Q: A phenylalanine in a loop of the target, a DUF596 domain-containing protein from Enterobacterales, sits against CDR1 and CDR2 of a designed nanobody. Numbering runs sequentially along each chain.

Target: MYDEKKGYFLELLQRLMQDGKIKLGKHDRLLDGSIDKQIDMYRKAMPSCEQEMYFGLWFTFEECPGGAVWIYDDGYQDWT

Starting binder: EVQLVESGGGVVQPGGSLRLSCAASGFTISDYPMYWYRQAAGIERELIAAINSDGRTAYVDSVKGRFTISRDNSENTMYLQMNSLRAEDTGLYYCARLTTPGFSFFVRIRLIWGQGTLVTVSS

Co-folded model of the target and the binder:
């Protein structure tokens, strides 16, 4: 169940990045490297179970490689 | 209006116990992940325990085996049972709710905070 959720999340994130809808950002800077490298970094950083994710709070932790930056058609970036 | 009100803090000797309460209003407590944080003077708030909407729990290492998070849905209240208290547990204790039920990277993740209740562990 969690492993499936993690896989679906990473697949969706990769598709959104490939389509130019999302970039990853941290500390007011966009992450460097190819989309594939960034997804691999994310997969390695994510905990192995939902309890270690603290049921979603993990995305706010320093261990998280980056947060969503939504890219709009006019180029506006929404740093979540 | 969503509100969280902590109570049950006080002064206790090392080795003692306290039970904190977090009374919720404006939402159903079992619909959201809920958290306990604490803040010692001069440092940032730190997460100590979590309870998911489905009742599963998680704890940071420093409180495992000593603290128990729970809730009573009929009272719309979350609890923190604190046993074997130590001086380093002294601080302001906050309950918090995640703004979005479940885990979601693709929306803004925030916490809604209570006002805090003071716990002092001293001899």
């Amino acid at each position: 169940m969690y492993d499936e959720k993690k896989g679906y999340f990473l697949e969706l994130l990769q598709r959104l990045m490939q389509d130019g809808k999302i970039k990853l950002g941290k500390h007011d800077r966009l992450l460097d490297g190819s989309i594939d490298k960034q997804i691999d970094m994310y997969r390695k950083a994510m905990p192995s179970c939902e309890q270690e994710m603290y049921f979603g709070l993990w995305f706010t932790f320093e261990e998280c490689p980056g947060g969503a930056v939504w890219i709009y058609d006019d180029g506006y970036q929404d740093w979540t | 209006e969503v509100q969280l009100v902590e109570s049950g803090g006080g002064v206790v000797q090392p080795g003692g116990s306290l039970r904190l309460s977090c009374a919720a209003s404006g939402f159903t407590i079992s619909d959201y992940p809920m958290y306990w944080y604490r803040q010692a003077a001069g440092i940032e708030r730190e997460l100590i325990a979590a309870i998911n909407s489905d009742g599963r729990t998680a704890y940071v290492d420093s409180v495992k085996g000593r603290f128990t998070i729970s809730r009573d849905n009929s009272e719309n209240t979350m609890y923190l049972q604190m046993n074997s208290l130590r001086a380093e547990d002294t601080g302001l204790y906050y309950c918090a709710r995640l703004t979005t039920p479940g885990f979601s990277f693709f929306v803004r993740i925030r916490l809604i905070w209570g006002q805090g209740t003071l716990v002092t562990v001293s001899s």

How do they fit together?

A: All structures here are modelled, and every effect on binding is computed from them rather than measured. That phenylalanine is target F55, which meets binder P33, A50, N52, R56 and A58. Binder Y35 and L47 cover nearby target Y54 and L57, while F105 and F106 in CDR3 reach a hydrophobic patch around target F9 and L13.

Q: Is L98E, in CDR3, an upgrade over the starting design for binding?

A: No, it's predicted to be a large downgrade. The leucine only grazes target F55 and L57, and with glutamate the binder cannot be placed reliably. A charge is probably costly in such greasy surroundings.

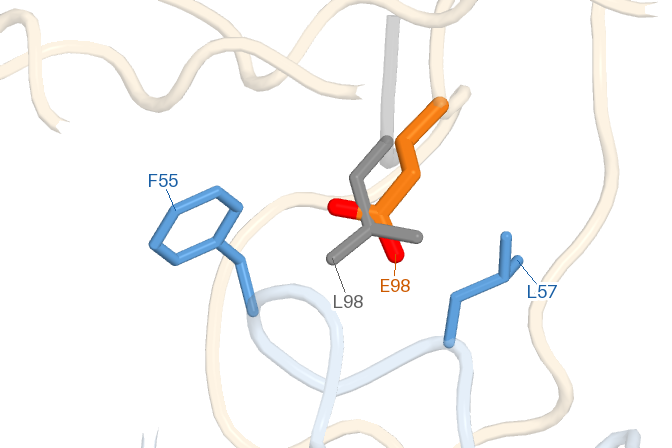
L98E is shown by target F55 and L57, with the old side chain gray, the new one orange and target residues blue. Here and below, any dashes link polar atoms that lie close in one sampled model; only those that persist from model to model count as bonds in the text.

Q: Briefly: F106W, in CDR3, and binding?

A: It improves predicted binding and becomes the running best. Both rings contact target F9, L12, L13, L16, I22 and W70, and the backbone hydrogen bond to W70 persists. With the same partners, the larger indole presumably fills this hydrophobic pocket more completely.

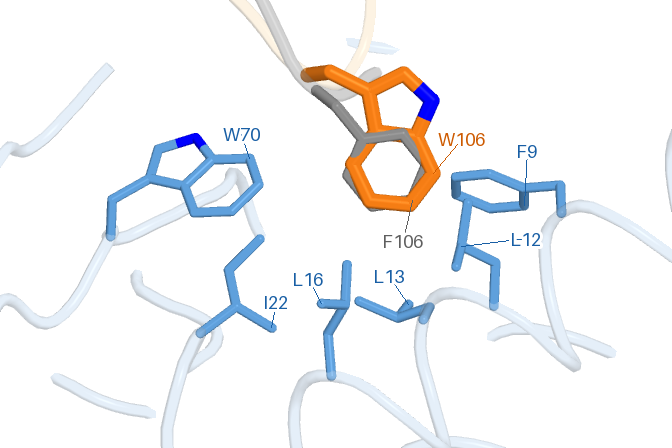
F106W is shown among target F9, L12, L13, L16, I22 and W70.

Q: Is the R56K variant, in CDR2, a stronger or weaker binder than the running best?

A: Neither, it's predicted to be about on par, so arginine stays. Lysine keeps the salt bridge to target E50 and the packing against F55, suggesting that either long, positive side chain serves.

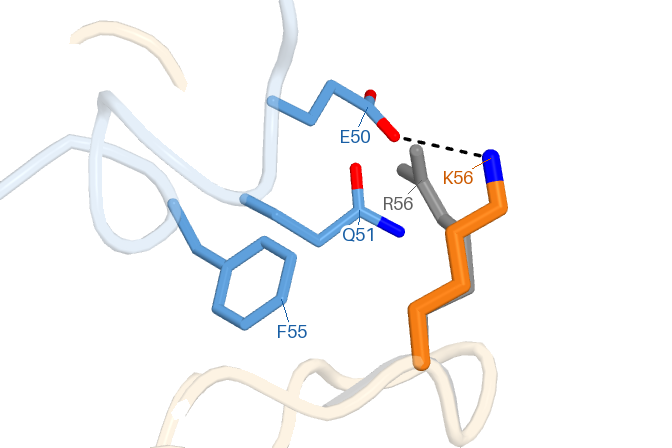
R56K appears with target E50, Q51 and F55.

Q: How would binding shift if the binder took on Y59W in CDR2?

A: It would be expected to weaken. The tyrosine's backbone hydrogen-bonds to target Y54, whereas tryptophan hardly reaches that residue, and binder R56 loses its packing on target E50. The bulkier ring may displace this stretch of CDR2.

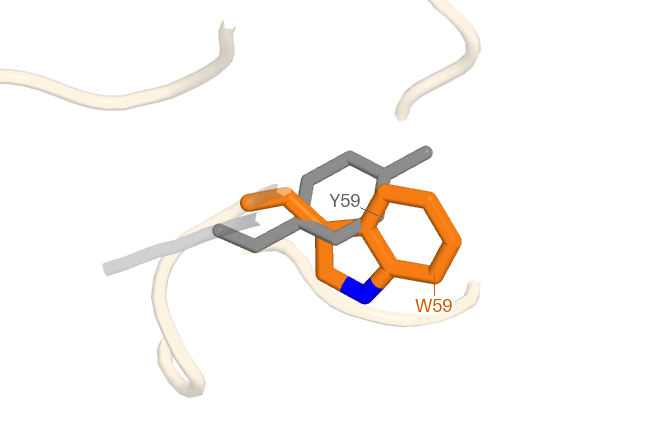
Y59W appears with no target residue close enough to draw.

Q: Is N52T, in CDR2, an upgrade over the running best?

A: No, it's a large predicted downgrade. Both side chains rest on target F55, but binder Y35 loses its packing on target Y54, and binder F103 trades target F9 for F55 and G56. Threonine branches next to the backbone, which may disturb the surrounding fit.

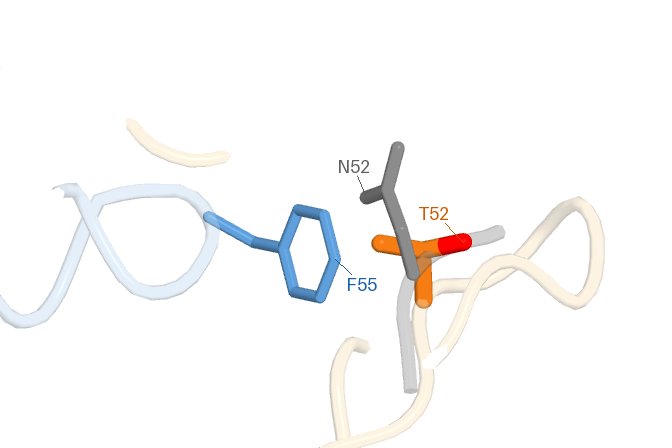
N52T is shown beside target F55.

Q: Briefly: G102L, in CDR3, and binding?

A: It impairs predicted binding. Glycine just brushes target F55 and G56, while leucine packs against E50 and F55. However, binder Y59 loses its hydrogen bond to target Y54, and binder F105 leaves target L24. Making room for a side chain apparently costs more than it brings.

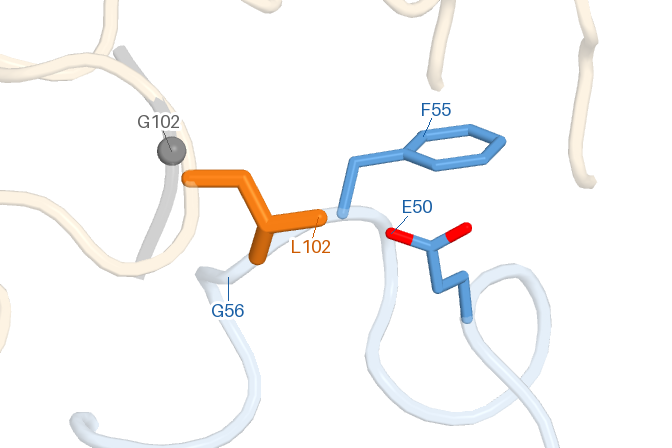
G102L appears with target E50, F55 and G56.

Q: Is the S104N variant, in CDR3, stronger or weaker than the running best?

A: Stronger, by prediction, so it joins F106W in the running best. Serine hydrogen-bonds to the backbone of target G56, whereas asparagine packs against that residue. A snugger fit is possible, but the contacts don't clearly explain the gain.

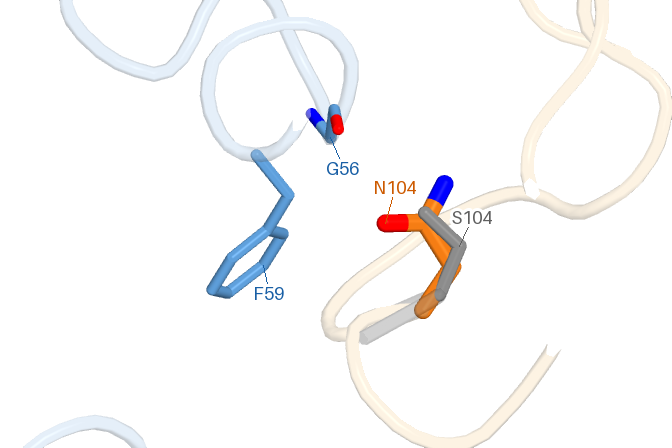
S104N is shown near target G56 and F59.

Q: How would binding shift with N52R in CDR2?

A: It would be expected to weaken sharply. Asparagine lies against target F55, but the arginine variant yields no trustworthy arrangement of the complex. A long, positive side chain may simply not fit there.

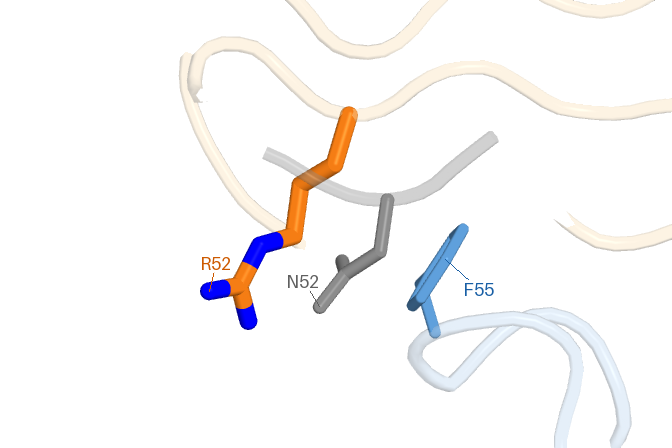
N52R appears beside target F55.

Q: Is F105W, in CDR3, an upgrade for binding?

A: No, it's a computed downgrade. Tryptophan retains target F9, L13, F59, G67 and A68 but loses L24 and Y42, and binder F103 comes away from target K5, F9 and M46. Unlike position 106, this site seems already well filled by phenylalanine.

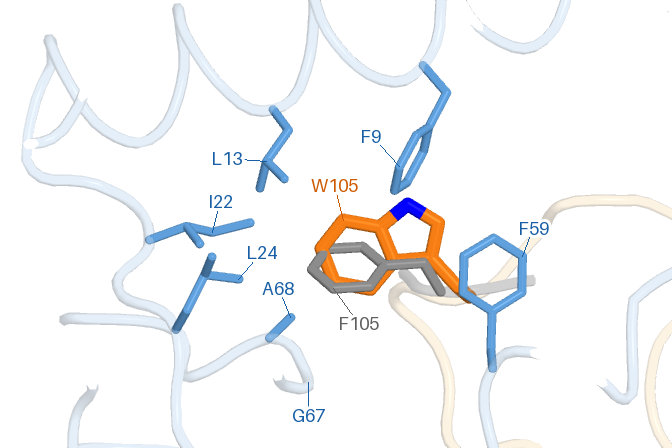
F105W is shown among target F9, L13, I22, L24, F59, G67 and A68.

Q: Briefly: I51N, in CDR2, and binding?

A: It impairs modelled binding. Either residue only skims target F55, yet packing is lost between binder P33 and target F55, and between binder Y35 and target Y54. Isoleucine probably supports the nanobody's own fold in a way polar asparagine cannot.

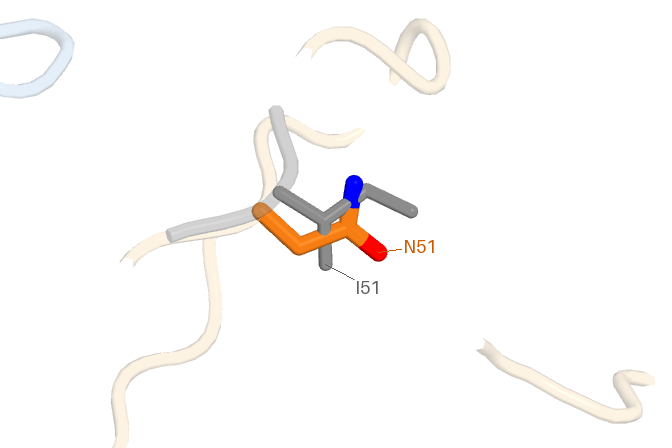
I51N is shown without target residues, none being near enough to draw.

Q: Is the R108F variant, in CDR3, a stronger or weaker binder?

A: Much weaker, in the prediction. Arginine forms a salt bridge with target D78 and a hydrogen bond to the W79 backbone. Phenylalanine instead lies against target G67, W79 and T80, with a backbone hydrogen bond to T80, while binder F103 loses target Y2, K5 and M46. The new packing seems a poor substitute for the charge pair.

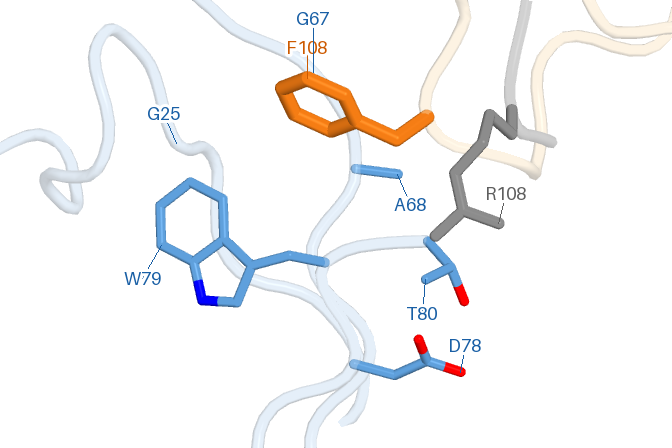
R108F appears with target G25, G67, A68, D78, W79 and T80.

Q: How would binding shift if CDR2 took on A58H?

A: It's predicted to weaken greatly. Alanine nestles against target Q51, Y54 and F55, and with histidine no dependable binding position emerges. A space that suits a methyl group may be too tight for a ring.

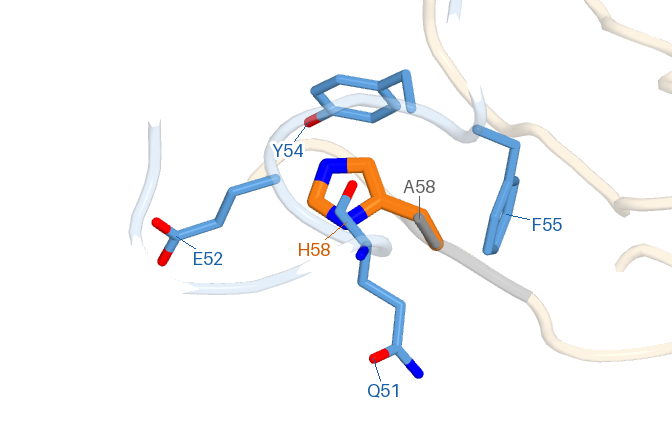
A58H is laid onto the earlier design's pose, beside target Q51, E52, Y54 and F55.

Q: Is T57Y, in CDR2, an upgrade over the running best?

A: No, it's a predicted downgrade. Neither residue has more than glancing contact with target Q51 and F55. Target K5, however, loses binder F103 and ends up near the like charge of binder R56, so the harm may be indirect.

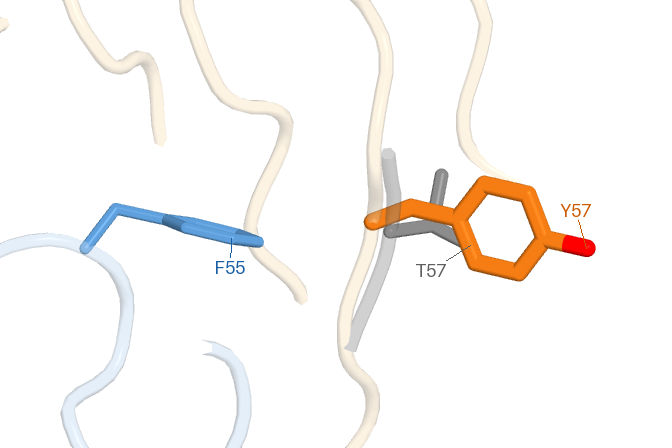
T57Y is shown near target F55.

Q: Briefly: N52D, in CDR2, and binding?

A: No clear effect is predicted, so asparagine stays. Aspartate still rests on target F55, and binder R108 adds contact with target T80. Set beside threonine and arginine, this suggests that asparagine's shape, which aspartate shares, matters more than its neutrality.

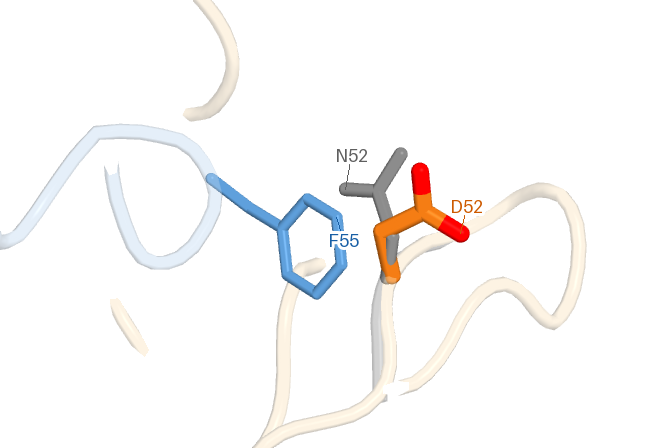
N52D appears next to target F55.

Q: Is the W106V variant, in CDR3, stronger or weaker than the running best?

A: Weaker, as modelled. Valine still touches target W70 but gives up the backbone hydrogen bond, along with target F9, L12, L13, L16 and I22. Being hydrophobic is apparently not enough without the size to fill the pocket.

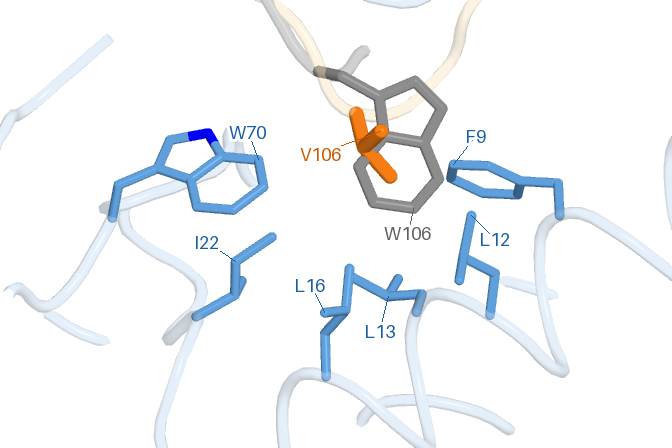
W106V is shown among target F9, L12, L13, L16, I22 and W70.

Q: How would binding shift with F103W in CDR3?

A: It isn't expected to shift, so phenylalanine stays. Tryptophan keeps target Y2, K5, K6, F9 and M46, adds E50, M53, G56 and F59, and hydrogen-bonds to E50. The contacts don't explain why that wider reach brings no gain.

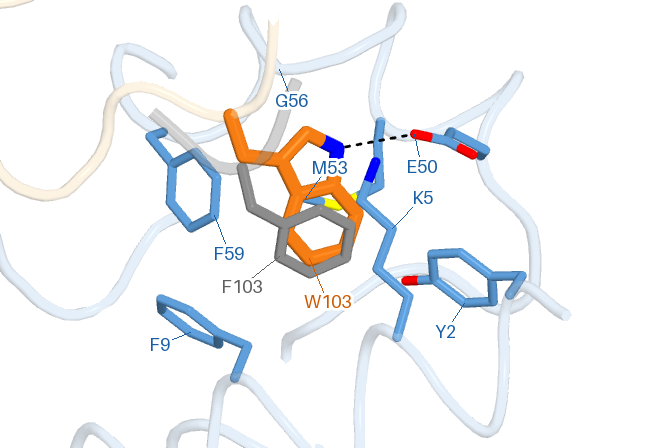
F103W appears with target Y2, K5, F9, E50, M53, G56 and F59.

Q: Is R56I, in CDR2, an upgrade for binding?

A: No, it's a computed downgrade. Isoleucine keeps target F55 and picks up Q51, but cannot form the salt bridge with E50. Since lysine is tolerated, the positive charge is probably what counts.

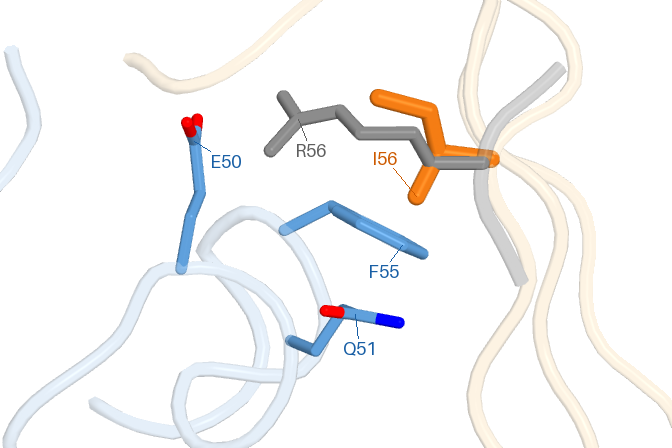
R56I is shown with target E50, Q51 and F55.

Q: Briefly: L98V, in CDR3, and binding?

A: It impairs predicted binding. In the running best, leucine packs against target G56. Valine merely grazes target L57, which also loses its contact with binder L111. Taken with L98E, this suggests that both leucine's length and its nonpolar character matter.

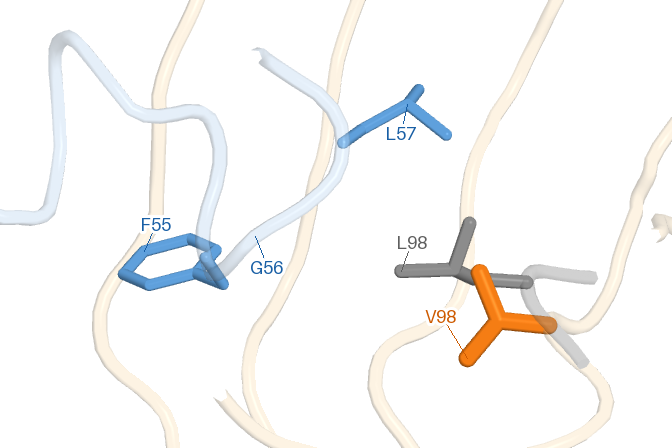
L98V appears near target F55, G56 and L57.

Q: Is the A58L variant, in CDR2, a stronger or weaker binder?

A: Weaker, by prediction. Leucine meets target Q51, Y54 and F55 as alanine does, but binder R56 loses its salt bridge to target E50, and binder F103 leaves target K5 and F9. As with histidine, the extra bulk probably crowds the interface.

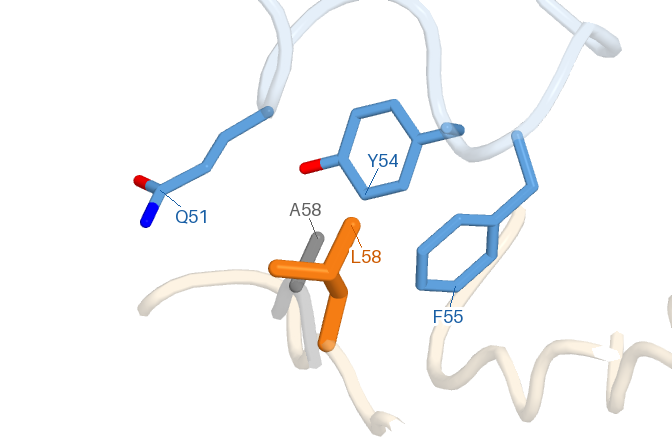
A58L is shown beside target Q51, Y54 and F55.

Q: Which design comes out best overall?

A: The one carrying F106W and S104N. It is predicted to bind better than the start, with moderate confidence in its modelled interface.

Final binder: EVQLVESGGGVVQPGGSLRLSCAASGFTISDYPMYWYRQAAGIERELIAAINSDGRTAYVDSVKGRFTISRDNSENTMYLQMNSLRAEDTGLYYCARLTTPGFNFWVRIRLIWGQGTLVTVSS

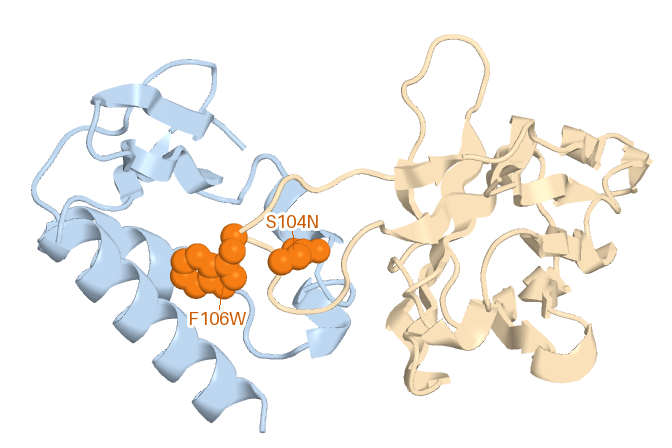
The whole final complex shows the target in pale blue and the binder in pale orange, with the S104N and F106W side chains as orange spheres.

Q: What does this target want from a binder?

A: The predictions favor aromatic CDR3 side chains against the hydrophobic patch around target F9 and L13: tryptophan at binder position 106, phenylalanine at 105, and either at 103. Nearby, they prefer asparagine at 104, glycine at 102 and leucine at 98. They also favor arginine or lysine at binder 56 for target E50, and arginine at binder 108 for target D78.

Around target Y54 and F55 they favor a compact CDR2, with alanine at 58, asparagine or aspartate at 52, and I51, T57 and Y59 retained. Binder Y35, Y37, L47 and L111 cover target L57, though no variant tests them. On these predictions, the things to avoid are crowding the target's F55 loop, removing either salt bridge, shrinking binder 106, and placing polar or charged side chains at binder 51 or 98.